# Antibody Fv design against an antibiotic biosynthesis monooxygenase

The target was an antibiotic biosynthesis monooxygenase from Actinomycetes.

Target sequence (residues unprefixed): MSVIMIAEVAGADATFIDAMRAAGVAEALATRPGFVSHISGAADSGYRVVEVWESREAHQDWVDKVVLPNMPPGAPAPTTEYIDLLMAVPEG

Starting Fv (heavy chain H: and light chain L:, each numbered sequentially): VH: QVQLQQSGAELVKPGASVKISCKASGVTFKRYLTNWVKQRPGKGLEWIGQIIPFNRVINYNGKFKGKATLTADKSSSTAYMQLSSLSSEDSAVYFCARFDTRSIDKLDDYWGQGTSVTVSS VL: DIQMTQTTSSLSASLGDRVTISCRASQDVLGELNWYQQKPDGTVKLLIYYADKLNSGVPSRFSGSGSGTDYSLTISNLEQEDIATYFCQQIPLVPWTFGGGTKLEIK

The predicted pose of the binder on its target:
């Protein structure tokens, strides 16, 4: 079952994406098995990420192999929530 | 099984542009990417960039930004790389390679035969 | 960028030998490392993916090992057809990068 993944890095601002681009993480995202889509932005409470993945396991593999090893030092642990995907427009 | 056929050798003058094609045939999959790789004579493999049609994403090696332009035509299952403002340093064999990205446990890839580009006075 | 280093650029060995080709990454790649063979005619093929998984159709005398920053390709019982240049490649980060290659020759 495809999932909607919702995460937030508390207190992070727009510079978070600059760090992930400098590390090559942002560009690697679309290469990952099971990745579908990504949107993210800076909210008042932190840097917020919404992604669609073909499975929870595919997102977890991405986090374990690429995201966590390349997080900026001192970045707070992100919150993460998964929701079953019921509808997407455009599909896929 | 996927088979990749690249366009033929090119002999061109400095300052010109070339466009190399890479046509896939056989069983195709929804989730794949096409890499482009440069190899100068007697040298190693150098990654130029990749095009990912599923998500409409193109990643470039910064060394090749402005030199290479990657495009694709999904209906013909063909990827293209254009090289601009050619100089002697661009003389090389250029490969395309298609990687299946459906699974976290298995990677399949297929390489084209290579396209020789020679830039001469 | 992750830099991939193959310190041995050329290696000579005899038929039947066991040879090991090394690759070092500038940071942990967590096993996301591939090995490629380029034959003298220029043909490139994937041998090993994800550090230690044998690609379909590749002879079992090829194996991969390693973790963290240090990886190896081993060829047991070297055969004439194994004359080639061997490249490692990392895949977790963009830009994707190759090692400089190790050219294997038969004495």
């Amino acid at each position: 079952m495809s999932v909607i993944m919702i995460a937030e890095v508390a207190g992070a601002d727009a510079t978070f994406i600059d760090a992930m681009r400098a590390a090559g993480v942002a560009e690697a995202l679309a290469t990952r098995p099971g990745f579908v889509s990504h949107i993210s932005g800076a909210a008042d409470s932190g840097y917020r990420v919404v992604e669609v993945w073909e499975s929870r396991e595919a997102h977890q593999d991405w986090v374990d192999k690429v995201v966590l090893p390349n997080m900026p030092p001192g970045a707070p642990a992100p919150t993460t929530e998964y929701i079953d995907l019921l509808m997407a427009v455009p599909e896929g | 099984q996927v088979q990749l056929q690249q366009s033929g050798a090119e002999l061109v003058k400095p300052g010109a542009s070339v466009k190399i094609s890479c046509k896939a045939s056989g069983v195709t999959f929804k989730r794949y990417l096409t890499n482009w790789v440069k190899q100068r004579p007697g040298k190693g493999l150098e990654w130029i960039g990749q095009i990912i049609p599923f998500n409409r994403v193109i990643n470039y090696n910064g060394k090749f930004k402005g030199k290479a332009t990657l495009t694709a035509d999904k209906s013909s299952s063909t990827a293209y790389m254009q090289l601009s403002s050619l100089s002697s340093e661009d003389s090389a064999v250029y490969f395309c390679a298609r990687f299946d990205t459906r699974s976290i446990d298995k990677l399949d890839d297929y390489w084209g035969q290579g396209t020789s580009v020679t830039v001469s006075s | 960028d992750i830099q991939m280093t193959q310190t041995t650029s050329s290696l000579s060995a005899s038929l039947g030998d066991r040879v090991t080709i090394s690759c070092r990454a500038s940071q942990d790649v967590l096993g996301e490392l591939n090995w490629y063979q380029q034959k003298p005619d220029g043909t490139v093929k994937l041998l090993i993916y994800y550090a230690d998984k044998l690609n379909s159709g590749v002879p079992s005398r090829f194996s991969g090992s390693g973790s963290g920053t240090d990886y190896s390709l081993t060829i047991s019982n070297l055969e004439q057809e194994d004359i080639a240049t061997y490249f490692c490649q990392q895949i977790p980060l963009v830009p994707w990068t190759f090692g400089g290659g190790t050219k294997l020759e038969i004495k």

All structures and outcomes here are computed predictions, not experimental measurements.

## Round 1: H:T101L + L:E32D + L:P92W

This combination ranked far lower than the starting design, which remained the template. L:E32 in CDR-L1 had formed salt bridges with target R32 and K65, while H:T101 in CDR-H3 only grazed T31, P33 and G34, and L:P92 in CDR-L3 lay loosely against A28, R32, K65 and V66. The variant had no reliable pose, so neither the shorter acid nor the larger hydrophobic residues could be singled out.

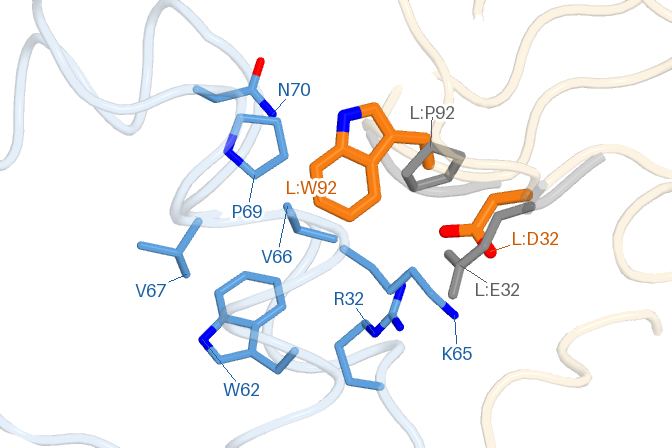
L:P92W and L:E32D overlaid on the earlier pose near R32, K65 and V66, with old side chains in gray, new ones in orange and target residues in blue. Each close-up shows one of several predicted models, with close polar atoms joined by dashes; the discussion ignores those that don't recur across predictions.

## Round 2: L:E32D

Alone, L:E32D made binding much less likely, by the model, and was dropped. Aspartate kept the salt bridges to R32 and K65, and still sat near the like charge of D61. The changes lay elsewhere: H:R31 and H:N55 lost backbone hydrogen bonds to F35 and V36, although H:T101 gained one to G34. Being a methylene shorter, aspartate may have held its partners only by shifting the whole Fv.

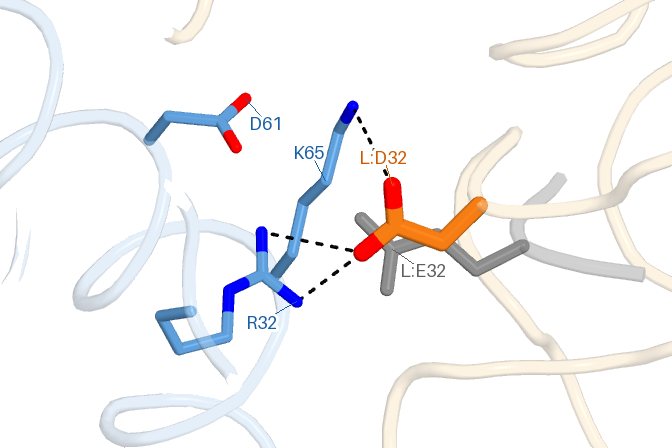
L:E32D beside target R32, D61 and K65.

## Round 3: H:I52L + H:N59E + L:L93R

These mutations ranked far below the template and were discarded. In CDR-H2, H:I52 had rested on helical A30 and T31, and H:N59 had hydrogen-bonded to the E27 backbone. L:L93 had lain against V25 and N70. The model could not place the variant with confidence. Glutamate cannot donate the amide's hydrogen bond and could repel E27, but that was only one possible cause.

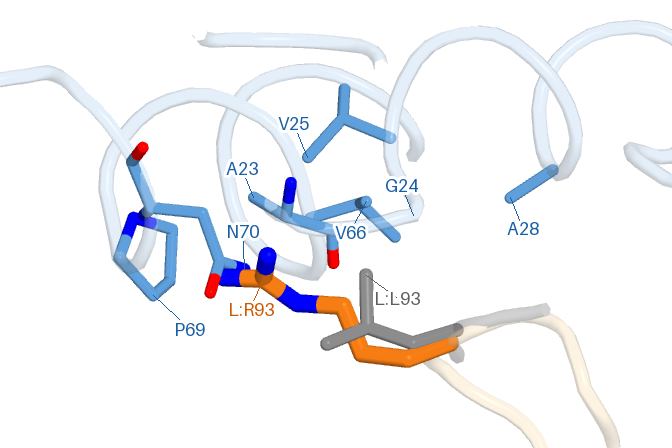
L:L93R overlaid on the earlier pose, near target G24, V25, A28 and N70.

## Round 4: H:L33F + H:S103K + L:L30R

The model judged this variant much less likely to bind, and the template stood. Phenylalanine at H:33 in CDR-H1 barely reached T31, where leucine had fitted closely. H:K103, like the serine before it, only brushed P33. L:R30 kept the leucine's contacts with K65 and P69 and added a hydrogen bond to the D64 backbone. Elsewhere, H:N55 left F35 and V36, and H:T101 replaced H:I104 against P33. A poorer fit around T31 may have outweighed the new bond.

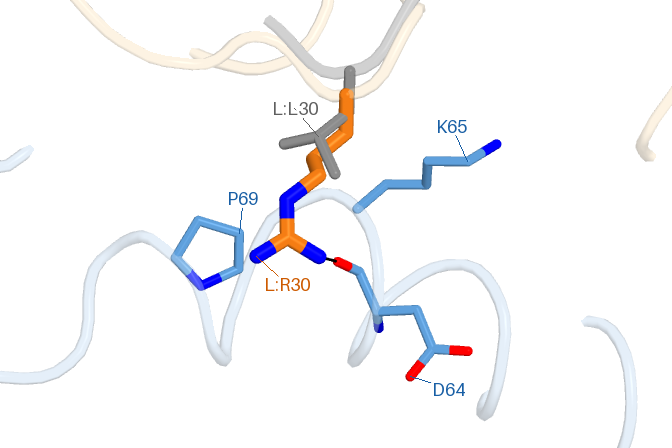
L:L30R with target D64, K65 and P69.

## Round 5: H:N55A

H:N55A ranked about level with the template and was not adopted. Trimming this CDR-H2 residue removed its packing on F35 and its hydrogen bond to the V36 backbone, leaving a faint contact with A30. Other residues appeared to compensate: H:F54 settled onto F35, H:R31 onto V36 and H:T101 onto P33. The asparagine therefore seemed dispensable.

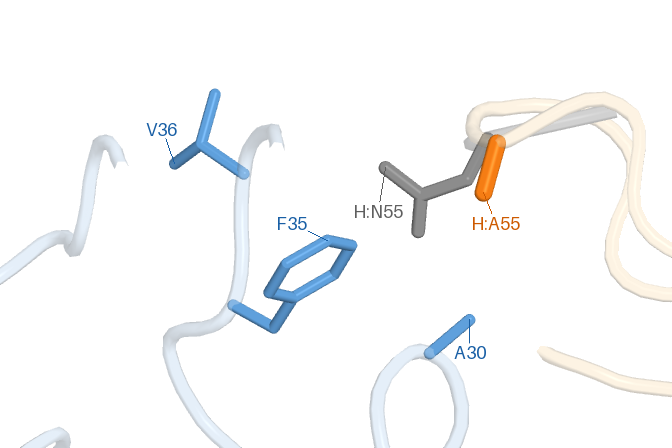
H:N55A near target A30, F35 and V36.

## Round 6: L:V94P

With L:V94P the design ranked far lower, so valine stayed. In CDR-L3 it had made a backbone-to-backbone hydrogen bond with G24 and nestled against E27 and A28. No dependable pose emerged for the variant. Proline lacks a backbone NH and restricts the loop, which already held L:P95 next door, so it may have spoiled the fit against the helix.

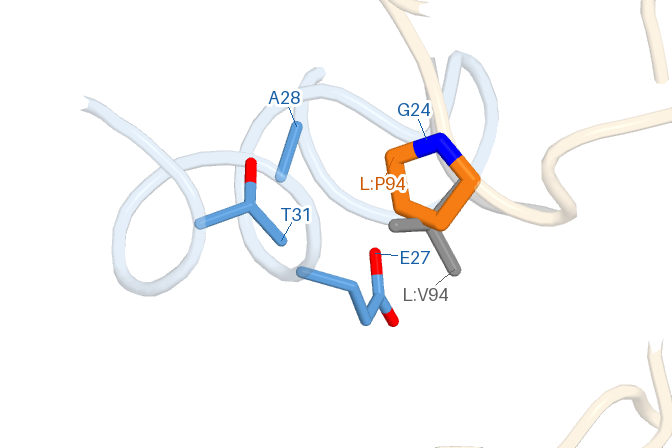
L:V94P overlaid on the earlier pose beside target G24, E27, A28 and T31.

## Round 7: L:P92I

L:P92I was more likely to bind, by the model, and became the template. Where proline had only skimmed the surface, isoleucine packed against helical K65 and V66. Its branched hydrocarbon probably suited the valine and the aliphatic stem of the lysine. The gain came even though H:N55 lost its contacts with F35 and V36, and L:Q27 its hydrogen bond to N70.

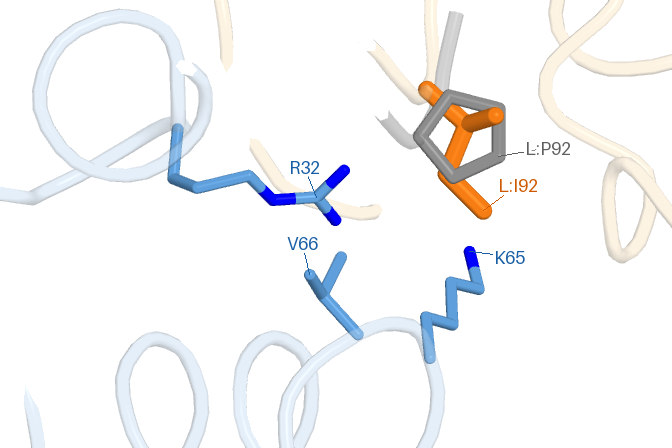
L:P92I with target R32, K65 and V66.

## Round 8: H:R31H + L:L30D + L:I91K

This set ranked far lower than the new template and was not kept. H:R31 in CDR-H1 had packed against E54 and formed a salt bridge with it, whereas the shorter, mostly neutral histidine offered only a hydrogen bond. L:D30 still met K65 but lost P69. Neither residue at L:91 touched the target steadily. The missing ion pair was a plausible cause, though the other mutations may have contributed.

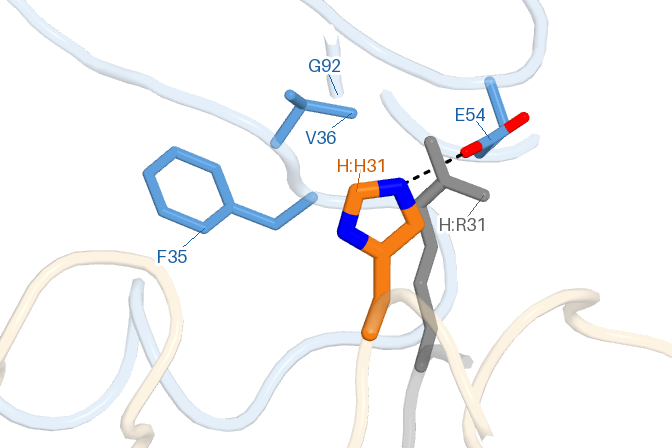
H:R31H near target F35, V36, E54 and G92.

## Round 9: H:F54W + L:I92Y + L:W96F

Binding became much less likely, by the model, with these aromatic mutations, and the template was unchanged. H:F54 had covered V36 and G92, L:I92 had met K65 and V66, and L:W96 had leaned on T31. The variant yielded no trustworthy pose. As in round 1, a large ring at L:92 accompanied that loss, which suggested crowding, but in neither case was it tested alone.

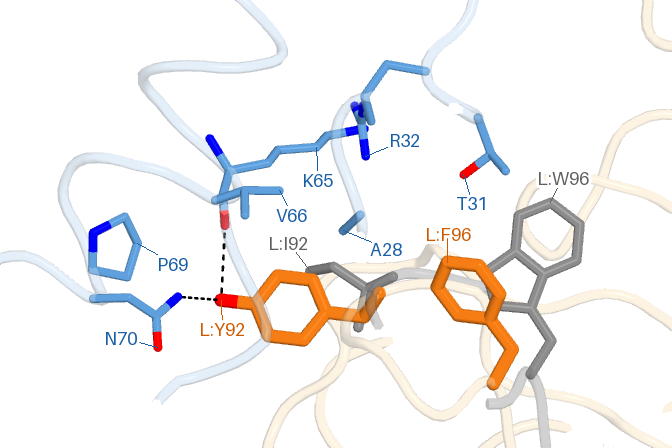
L:I92Y and L:W96F with target A28, T31, R32, K65 and V66.

## Round 10: H:Q50T + H:N59H + L:E32D

The variant ranked far below the template and was set aside. H:Q50 had been at the fringe of T31, H:N59 had bonded to the E27 backbone, and L:E32 had paired with R32 and K65. No convincing pose remained to show new contacts. Since L:E32D had been damaging alone in round 2, the result said little about the heavy-chain mutations.

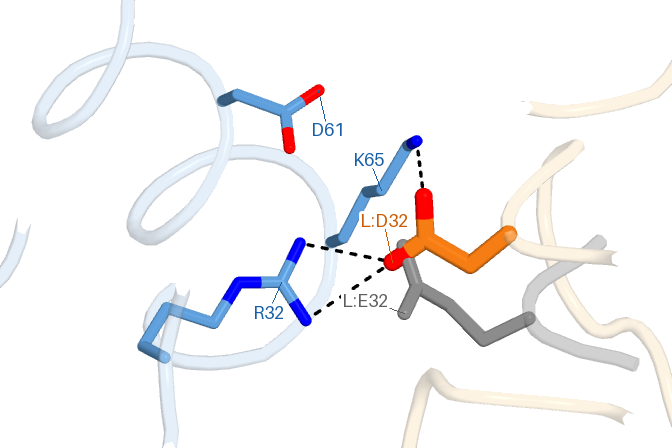
L:E32D with target R32, D61 and K65.

## Round 11: L:L30Y

L:L30Y ranked higher and was carried forward. Tyrosine lay against K65 and P69, just as leucine had in this CDR-L1 position. A flat ring can offer a broader face to a lysine chain and a proline, but the contacts were unchanged and did not explain the gain.

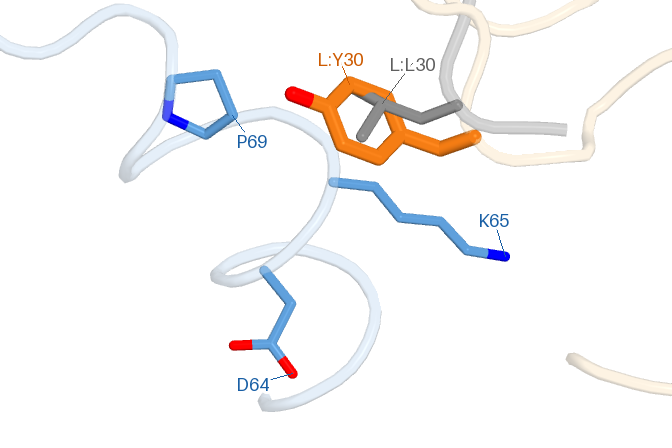
L:L30Y next to target D64, K65 and P69.

## Round 12: H:T34D + H:N55A + L:Y30K

Together these mutations made the design more likely to bind, by the model, and all entered the template. H:34 had no stable target contact as either threonine or aspartate. H:A55 gave up the hydrogen bond that asparagine had by then formed with the A30 backbone, while H:F54 moved onto F35, as in round 5. L:K30 lost P69 but still touched K65 despite their like charges. The contacts gave no clear reason for the improvement, and no single mutation could be credited.

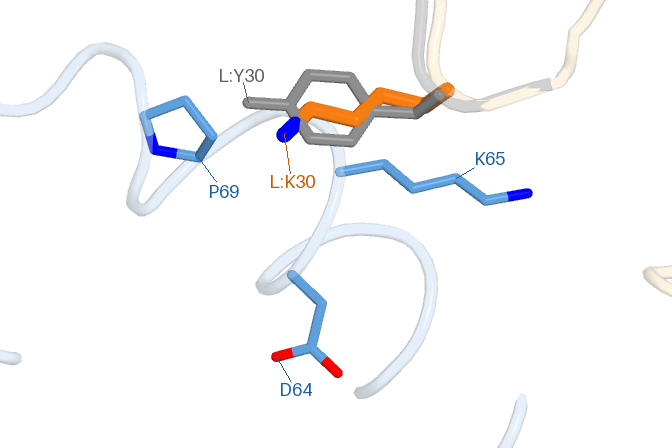
L:Y30K near target D64, K65 and P69.

## Round 13: L:Y50L

L:Y50L left the ranking essentially unchanged, and tyrosine was retained. This CDR-L2 position was peripheral, with tyrosine grazing P33 and leucine grazing K65. Meanwhile, H:R102 lost its hydrogen bond to the T31 backbone and its packing on P33, but also moved away from the like charge of R32. Those effects may have offset each other.

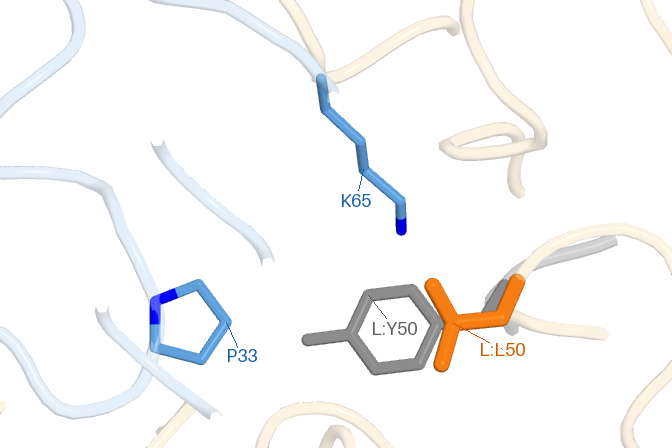
L:Y50L with target P33 and K65.

## Round 14: L:V94Y

Tyrosine at L:94 ranked far lower than valine and was not taken up. Both packed on E27, valine's only steady partner in this template, so the contacts did not account for the drop. Taken with the proline result, it suggested that the loop needed valine's particular size and backbone preference beside the helix.

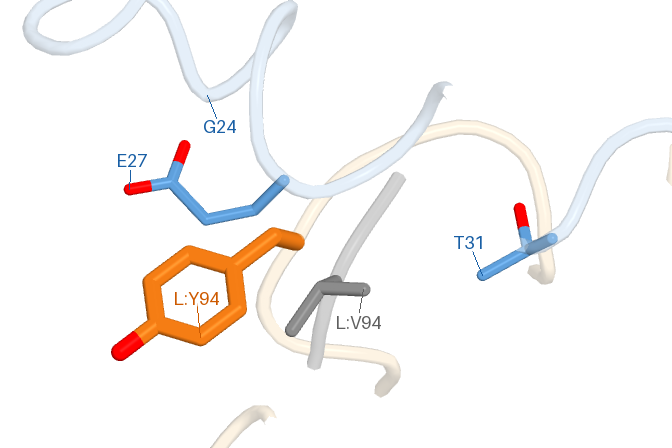
L:V94Y beside target G24, E27 and T31.

## Round 15: H:R102K

By the model, H:R102K was about as likely to bind as the template, which was kept. The CDR-H3 arginine had bonded to the T31 backbone and lain on P33, close to positively charged R32. Lysine merely brushed G34 and E54, while H:T101 gained a backbone hydrogen bond with G34. As in round 13, the arginine's contacts appeared expendable.

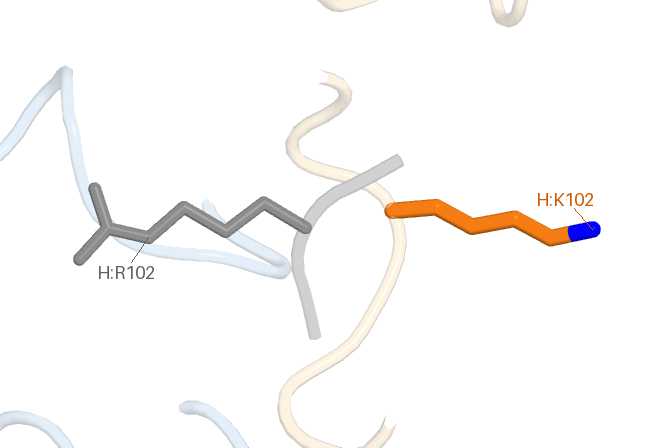
H:R102K with the old binder overlaid on the new pose, and no target residue near enough to draw.

## Round 16: L:V94K

L:V94K ranked far lower, leaving the template in place. Although opposite in charge to E27, lysine formed no salt bridge and only skimmed E27, A28 and T31. Across the interface, H:R31 lost its packing on E54 and H:R102 its hydrogen bond to T31. A long, flexible side chain apparently could not reproduce valine's compact fit.

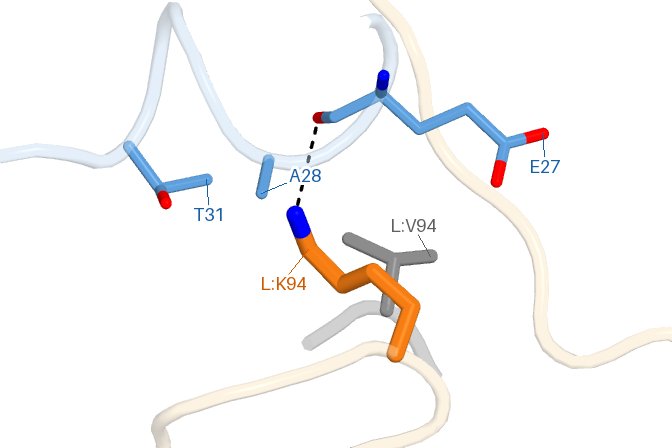
L:V94K near target E27, A28 and T31.

## The final design and what the target wants

The best design was the template from round 12, which differed from the start by H:T34D + H:N55A + L:L30K + L:P92I. It ranked far higher than the starting Fv, and its interface was predicted with confidence.

Final sequence: VH: QVQLQQSGAELVKPGASVKISCKASGVTFKRYLDNWVKQRPGKGLEWIGQIIPFARVINYNGKFKGKATLTADKSSSTAYMQLSSLSSEDSAVYFCARFDTRSIDKLDDYWGQGTSVTVSS VL: DIQMTQTTSSLSASLGDRVTISCRASQDVKGELNWYQQKPDGTVKLLIYYADKLNSGVPSRFSGSGSGTDYSLTISNLEQEDIATYFCQQIILVPWTFGGGTKLEIK

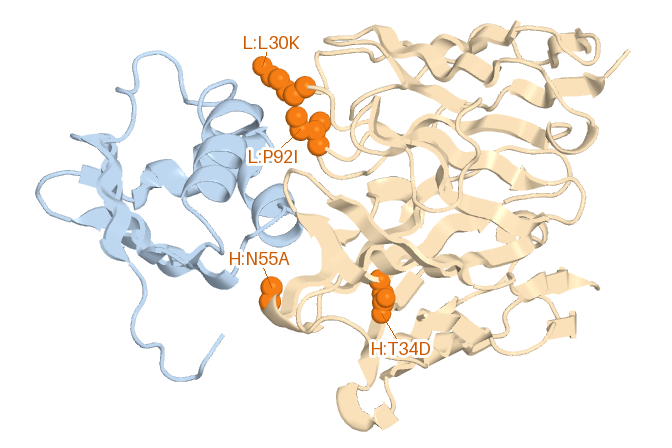
The final complex, with the target in pale blue, the binder in pale orange and side chains changed from the start as orange spheres.

The predictions favored close, largely nonpolar contact along the helix from E27 to T31. H:L33, H:I52 and L:W96 met T31, H:I52 and H:V57 covered A30, and H:N59 bonded to the E27 backbone. Mutations at H:33, H:52, H:59 and L:96 came only in lower-ranking combinations, so their individual needs remained uncertain. The evidence was firmer for compact valine at L:94 against E27, where proline, tyrosine and lysine each ranked far lower alone.

Around K65, the model preferred a branched aliphatic residue at L:92 to pack on K65 and V66, and glutamate at L:32 to pair with R32 and K65. At neighbouring L:30, tyrosine improved on leucine, while lysine was supported only in combination. Toward the other edge, H:I104 rested on P33 and D61, H:F54 covered F35 and V36, and H:R31 supplied a positive charge for E54, joining H:K30 in bonding to the G92 backbone. H:55, H:102 and L:50 tolerated the replacements tried.

The predictions argued most clearly against shortening the acid at L:32 or replacing the valine at L:94, and more tentatively against large aromatic rings at L:92 or giving up the salt bridge to E54.